Single-residue variants of an antibody Fv against endopeptidase La

The target was endopeptidase La from Actinomycetes, possibly a single domain of it.

Target sequence: MHIHFPAGAVPKDGPSAGVTMTTALASLLSGRQVRTDVAMTGEVSLTGRVLPIGGVKQKLLAAHRAGITTVVIPKRNEPDLDDVPAEILEKLEIHPVTDVRQVLEIALSSADVPVTAAA

Starting Fv, numbered sequentially along each chain: VH: QVQLQQWGAGLLKPSETLSLTCAVYGGFVRRRSWSWIRQPPGKGLEWIGEIDSFLETNYNPSLKSRVTMSVDTSKNQFSLKVSSVTAADTAVYFCARHLSPGHAMNVWGKGTTVTVSS VL: QSVLTQPPSASGTPGQRVSISCSGSSSNIGDNRVWWYQQLPGTAPKLLIFYNNKRPSGVPDRFSGSKSGTSASLAISGLRSEDEADYYCAAYDKSLKAIVFGTGTKVTVL

Backbone model:
Amino acid sequence: MHIHFPAGAVPKDGPSAGVTMTTALASLLSGRQVRTDVAMTGEVSLTGRVLPIGGVKQKLLAAHRAGITTVVIPKRNEPDLDDVPAEILEKLEIHPVTDVRQVLEIALSSADVPVTAAA
Amino acid sequence: QVQLQQWGAGLLKPSETLSLTCAVYGGFVRRRSWSWIRQPPGKGLEWIGEIDSFLETNYNPSLKSRVTMSVDTSKNQFSLKVSSVTAADTAVYFCARHLSPGHAMNVWGKGTTVTVSS
Amino acid sequence: QSVLTQPPSASGTPGQRVSISCSGSSSNIGDNRVWWYQQLPGTAPKLLIFYNNKRPSGVPDRFSGSKSGTSASLAISGLRSEDEADYYCAAYDKSLKAIVFGTGTKVTVL
Repeated sequence: MHIHFPAGAVPKDGPSAGVTMTTALASLLSGRQVRTDVAMTGEVSLTGRVLPIGGVKQKLLAAHRAGITTVVIPKRNEPDLDDVPAEILEKLEIHPVTDVRQVLEIALSSADVPVTAAA
Repeated sequence: QVQLQQWGAGLLKPSETLSLTCAVYGGFVRRRSWSWIRQPPGKGLEWIGEIDSFLETNYNPSLKSRVTMSVDTSKNQFSLKVSSVTAADTAVYFCARHLSPGHAMNVWGKGTTVTVSS
Repeated sequence: QSVLTQPPSASGTPGQRVSISCSGSSSNIGDNRVWWYQQLPGTAPKLLIFYNNKRPSGVPDRFSGSKSGTSASLAISGLRSEDEADYYCAAYDKSLKAIVFGTGTKVTVL
């Protein structure tokens, strides 16, 4: 089986479409809805591994400006967080992942447990 | 913001099982990584273990054989069990939320004092 | 057994600069990010520094962190009486596959 590696496989603005397209297909086949409060980036290998991409800082800044609070990134991109401002890092729930199944667990809807606010 | 409330039995006899619970308010237990940390009287901090959003656990090697962490999604809680306790397990126990898996813990419970009688 | 070593105490007078060292190894500080906690008496630790040198919101800029090789340092400039606390460094250790804490430093304001 061939996974197409768009031009973003080079070290720059890589194809975040890898995990995004995989998640969209899994949503369609499973009937589970993609969460609207999650941003994700990464490329998926033939064996389902999540590969590093370029432009992680810019993607996190864009997600933050869009009001998104949960972000999935490739584990191997974790060092790129050094360039992200502290106030953004502490407001984002960043999930470094190595496998596409981890992306699906975060990104696809499930029955949420009601959260009781302190008050 | 996320707040953590913790509780559990404070006095145990040797060989009993310590059981602590941490409730999460203002967030979802299945969307973050969580840790337990302990501090014996007058001593430093010791990390016990972490459970991530995939329910995968990683435990301090020195405690691994006696420790179990779990998540109750329906109650939005996570828990710690330490089996076969001795006086050496006497400590204040804290639950905490990680900023990111395997990194700094930025939200802490207030602590639960556990005493194991001699 | 502690993997990260700190001096047991440090002291200064108000307005002085106090530095706390944290000595580790290649498997922890050398390859991983360092963070610091402040613990006031009778309270839970509070995150003071993360990602080696970044401050969370609400932490005064008189607190700063640095890392060099297998060592890290926390500096408190303009020391104040409310800084009297225990301070702990921490890092992930890839050999142990565990989070490790420093031995702790009690800062006294004279």

All structures and binding outcomes here are predictions, with no experimental measurements behind them.

1. Light R33K, in CDR-L1, ranked about the same as the starting design, which remained the template. The arginine had formed a salt bridge with target D82 and a hydrogen bond to the backbone of target E78. Lysine kept the salt bridge but gave up the hydrogen bond. This suggested that a positive charge reaching the acidic helix mattered more than the extra hydrogen bonding of the guanidinium group.

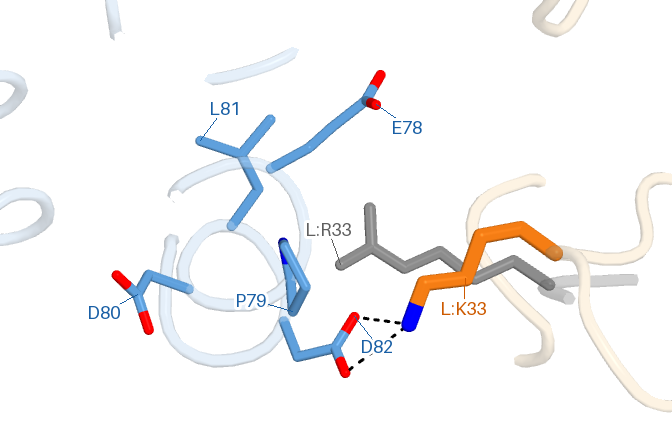
Light R33K beside target E78 to D82, with the old side chain in gray, the new one in orange and target residues in blue. Dashes in these pictures mark polar contacts in a single prediction; some don't hold up in repeat predictions, and the text doesn't count them.

2. Heavy L99N, in CDR-H3, left predicted binding essentially unchanged and was not kept. Leucine had rested against target E90, whereas asparagine hydrogen-bonded to the backbone of target L89 and L92. A packing contact was thus exchanged for polar ones, apparently of similar worth, perhaps because an amide must shed water to make such bonds.

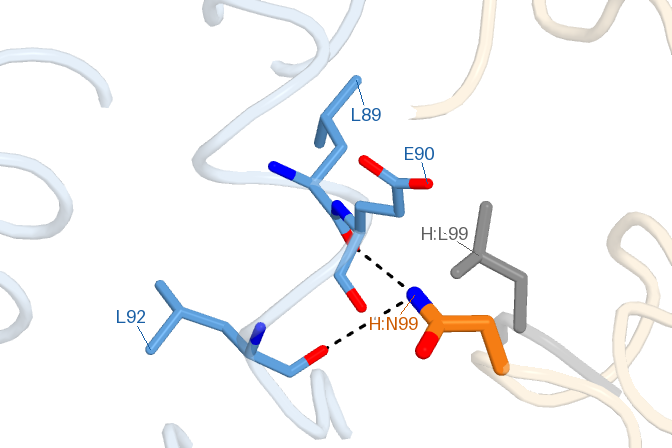
Heavy L99N with target L89, E90 and L92.

3. Heavy G27L, in CDR-H1, brought neither a predicted gain nor a loss, and the template stayed as it was. Neither glycine nor leucine made a lasting contact with the target. Nearby, heavy F28 gained packing against target P114, while heavy R31 lost its packing against target R35. The larger side chain seemed to be tolerated without contributing anything itself.

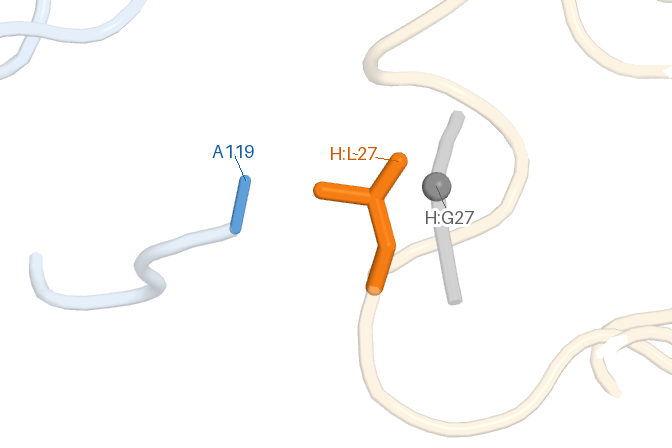
Heavy G27L with target A119.

4. Light K54Q, in CDR-L2, ranked worse and was set aside. The lysine had donated hydrogen bonds to the backbone of target D82 and V84 and lain against target D82, A86 and L89. The variant could not be placed on the target with confidence, so the contacts of glutamine were unknown. Lysine plausibly suited this site because its long aliphatic stem could cover nonpolar surface while its charged tip reached backbone carbonyls; glutamine is shorter and neutral.

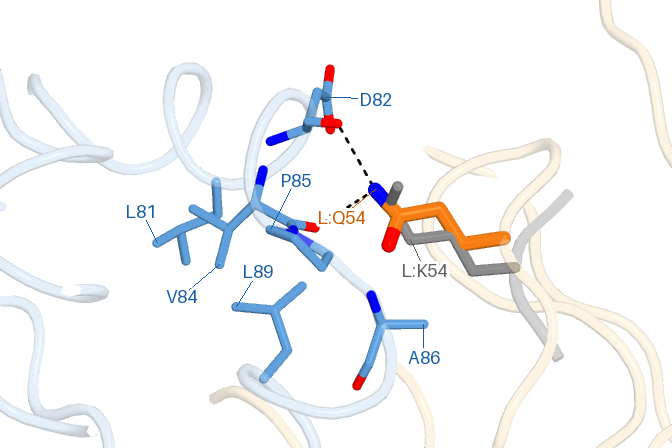
Light K54Q with target D82, V84, A86 and L89.

5. Light Y51F, in CDR-L2, produced a large predicted gain and became the template. Tyrosine had packed against target L81 and L89, and phenylalanine kept both contacts while adding target D82. Removing the hydroxyl may have let the ring settle on the two leucines without burying a polar group. Contacts also changed farther away: heavy Y25 met target A117 and heavy F28 met target V113 and P114, while heavy R31 lost its packing with target R35 and heavy R32 its salt bridge with target E93. The benefit of the mutation therefore need not have been wholly local.

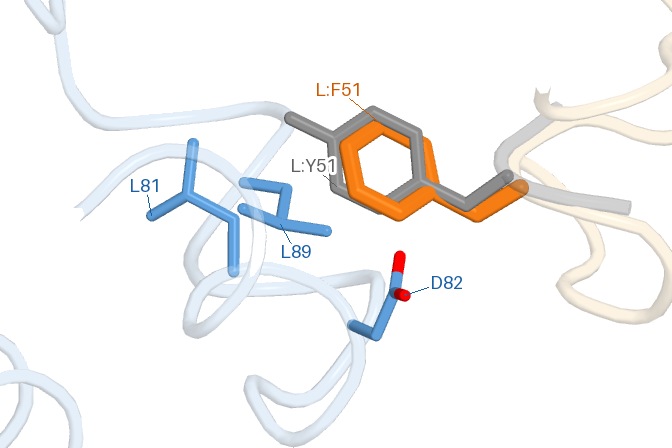
Light Y51F with target L81, D82 and L89.

6. Heavy R31I, in CDR-H1, was predicted to impair binding relative to the new template and was dropped. Although close to the like charge of target R35, the arginine had formed a salt bridge with target D112 and packed against target E93. Isoleucine only grazed target R35, T70, E93 and H95. The Fv shifted, separating heavy Y25 from target T116 and A117, and heavy F28 from target D112. The reach and charge pairing of arginine appeared to outweigh any repulsion it incurred.

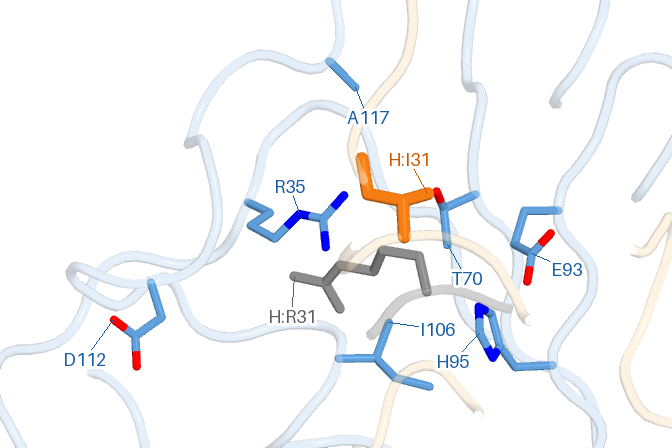
Heavy R31I with target R35, T70, E93, H95 and D112.

7. Light K54D, in CDR-L2, ranked far worse than the template and was discarded. Aspartate held no stable contact, forfeiting the hydrogen bonds to the backbone of target D82 and V84 and the packing against target A86 and L89. The Fv moved, and heavy Y25 and F28 lost contacts with target T116, A117 and D112. A new salt bridge from heavy R31 to target E93 and hydrogen bonds from heavy R32 to the backbone of target E90 and L92 did not compensate. A carboxylate cannot donate hydrogen bonds to carbonyls and was probably repelled by target D82, which would explain a larger loss than with glutamine.

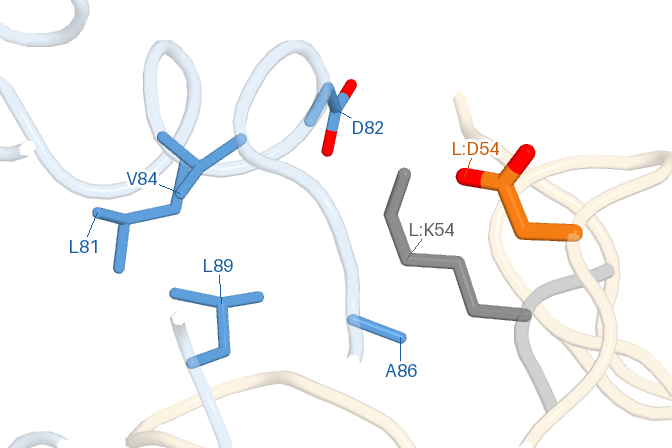
Light K54D with target D82, V84, A86 and L89.

8. Light R33N, in CDR-L1, gave a predicted loss and was not carried forward. Both the salt bridge to target D82 and the hydrogen bond to the backbone of target E78 disappeared, and asparagine found no consistent partner. Taken with the tolerance of lysine in step 1, this implied that the position needed a long, positively charged side chain and that polarity alone was insufficient.

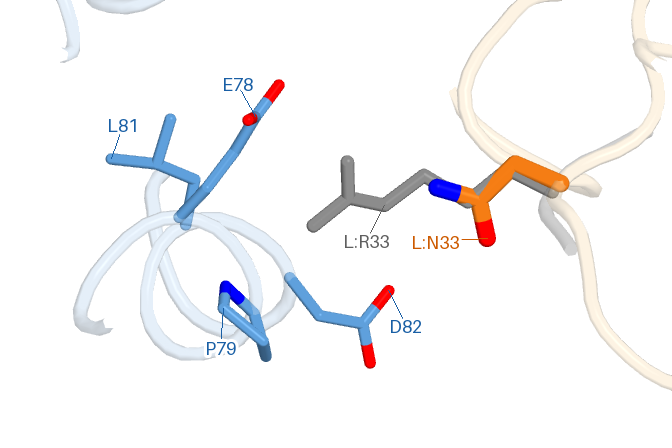
Light R33N with target E78, P79, L81 and D82.

9. Light F50V, in the framework next to CDR-L2, was predicted to impair binding severely, so the template was retained. Phenylalanine had covered target A86 and L89. No reliable arrangement of the complex emerged with valine, leaving no new contacts to compare. Valine is also hydrophobic, but its short, branched side chain may have been unable to span the distance to this nonpolar patch.

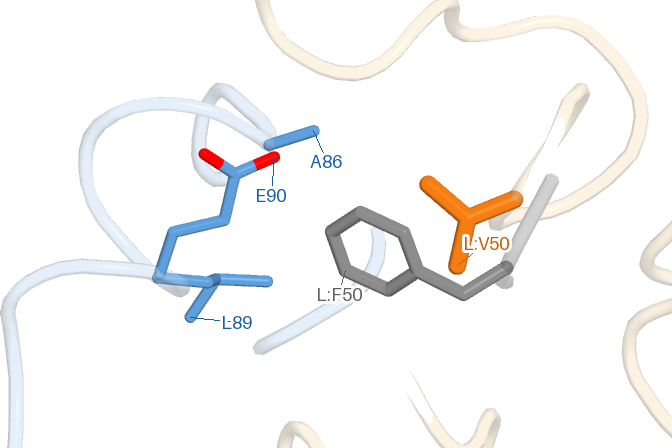
Light F50V with target A86, L89 and E90.

10. Heavy S53V, in CDR-H2, ranked better and joined light Y51F in the template. Serine had scarcely reached target H95, a strand residue, whereas valine packed against it. The methyl groups of valine probably offered the imidazole ring a fuller surface than the small, polar serine had. The gain came even though heavy Y25 lost contact with target T116 and A117, and heavy R31 its packing with target E93.

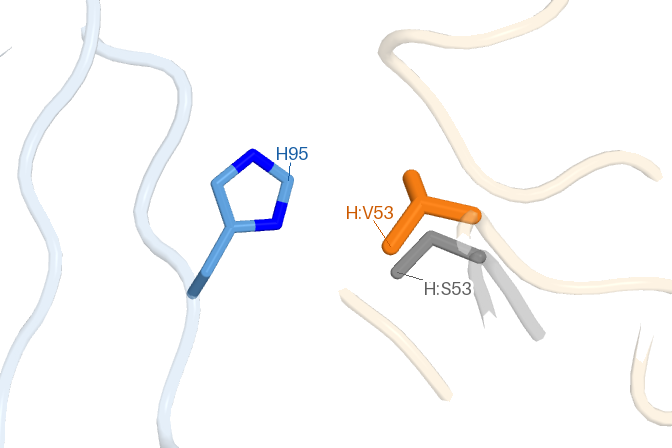
Heavy S53V with target H95.

11. Heavy F54L, in CDR-H2, led to a predicted loss and was not adopted. The phenyl ring had lain across Q102, E105 and I106 on one face of a target helix. Leucine kept the first two contacts but no longer reached target I106. Heavy V53 picked up that residue without restoring the ranking, suggesting that the broad aromatic ring covered this helix better than the smaller aliphatic group.

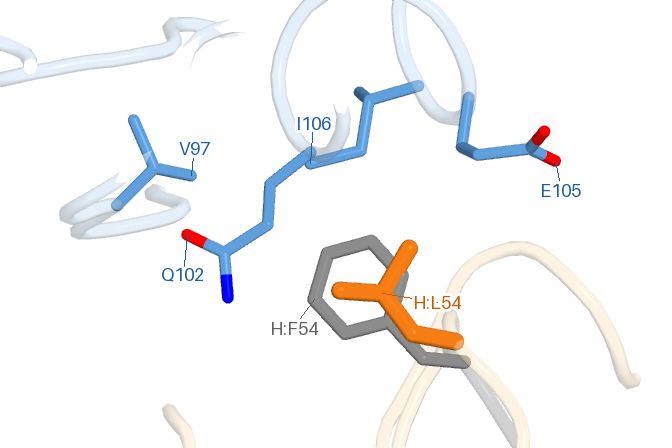
Heavy F54L with target V97, Q102, E105 and I106.

12. Heavy S100L, in CDR-H3, was predicted to improve binding and was added to the template. Serine had made only glancing contact with target I94. Leucine packed against target L81, I94 and P96, bridging nonpolar residues from a helix and a strand. Burial of this patch, which adjoined the site of light F51, was the likely source of the gain. Elsewhere, heavy R31 regained its packing with target E93, and light F50 lost contact with target E90.

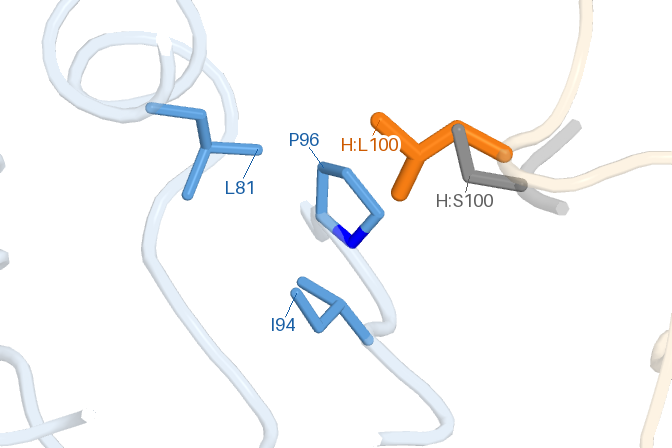
Heavy S100L with target L81, I94 and P96.

13. Heavy F28Y, in CDR-H1, ranked level with the template and was not retained. In this background phenylalanine only brushed target D112, while tyrosine lay against target P114. Both belonged to a loop near the end of the target chain, where an added contact seemed to count for little, possibly because the segment was flexible.

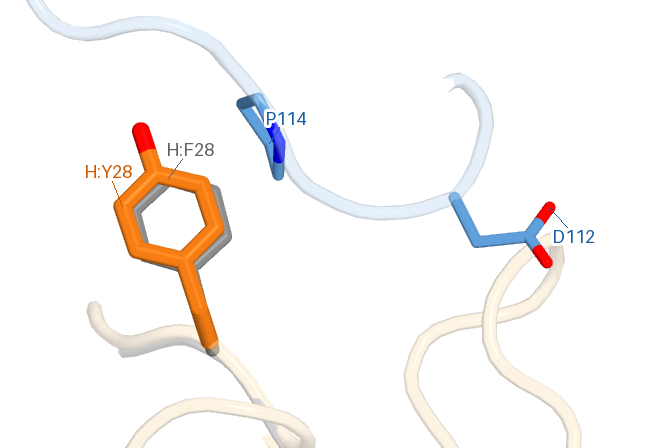
Heavy F28Y with target D112 and P114.

14. Light F50M, in the framework, made no appreciable difference to predicted binding, and the template kept phenylalanine. The ring had contacted target A86 and L89; methionine contacted target A86 and E90, and light K54 lost its packing with target A86. Set against the large loss with valine in step 9, this suggested that the position required hydrophobic bulk with enough reach, but not necessarily an aromatic ring.

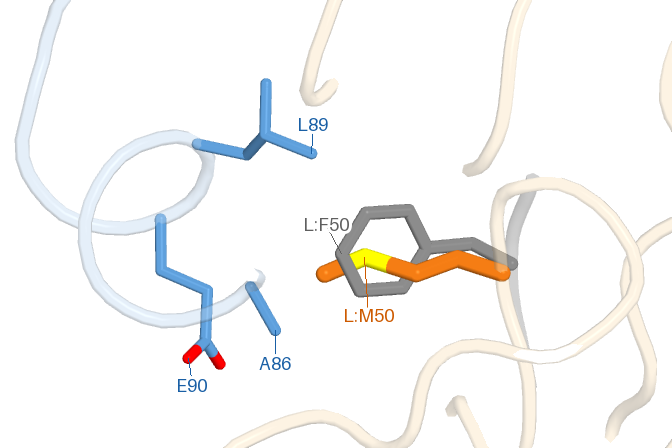
Light F50M with target A86, L89 and E90.

The best design overall was the template from step 12, carrying heavy S53V/S100L and light Y51F. It ranked far better than the starting design, and its interface was predicted with confidence.

Final Fv: VH: QVQLQQWGAGLLKPSETLSLTCAVYGGFVRRRSWSWIRQPPGKGLEWIGEIDVFLETNYNPSLKSRVTMSVDTSKNQFSLKVSSVTAADTAVYFCARHLLPGHAMNVWGKGTTVTVSS VL: QSVLTQPPSASGTPGQRVSISCSGSSSNIGDNRVWWYQQLPGTAPKLLIFFNNKRPSGVPDRFSGSKSGTSASLAISGLRSEDEADYYCAAYDKSLKAIVFGTGTKVTVL

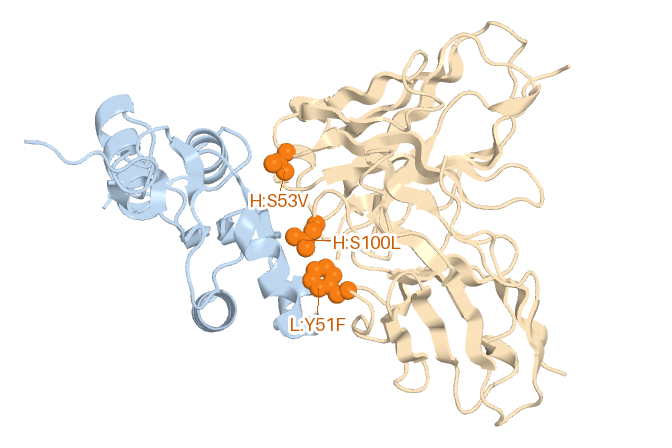
The whole final complex, with the target in pale blue, the Fv in pale orange and side chains that differ from the start as orange spheres.

The predictions favored a binder that covered the nonpolar surface formed by target L81, A86, L89, I94 and P96. That meant phenylalanine over tyrosine at light 51, a large hydrophobic residue such as phenylalanine or methionine at light 50, and leucine over serine at heavy 100. In CDR-H2 they favored valine at heavy 53 against target H95, and phenylalanine at heavy 54 across the helix bearing target Q102, E105 and I106.

Around this packing, the predictions favored long, positively charged side chains: lysine at light 54 for the backbone of target D82 and V84, arginine or lysine at light 33 for target D82, and arginine at heavy 31, which paired with target D37 in the final model. That model also linked heavy R30 to target E105, heavy R32 to target E93, heavy H103 to target E78 and light S57 to target E90, although no step tested those positions. The mutations tried at heavy 27, 28 and 99 made little difference. The changes to avoid, by these rankings, were shorter uncharged residues in place of the three tested basic ones, a smaller side chain at heavy 54 and, above all, an acidic residue at light 54 or a short one at light 50.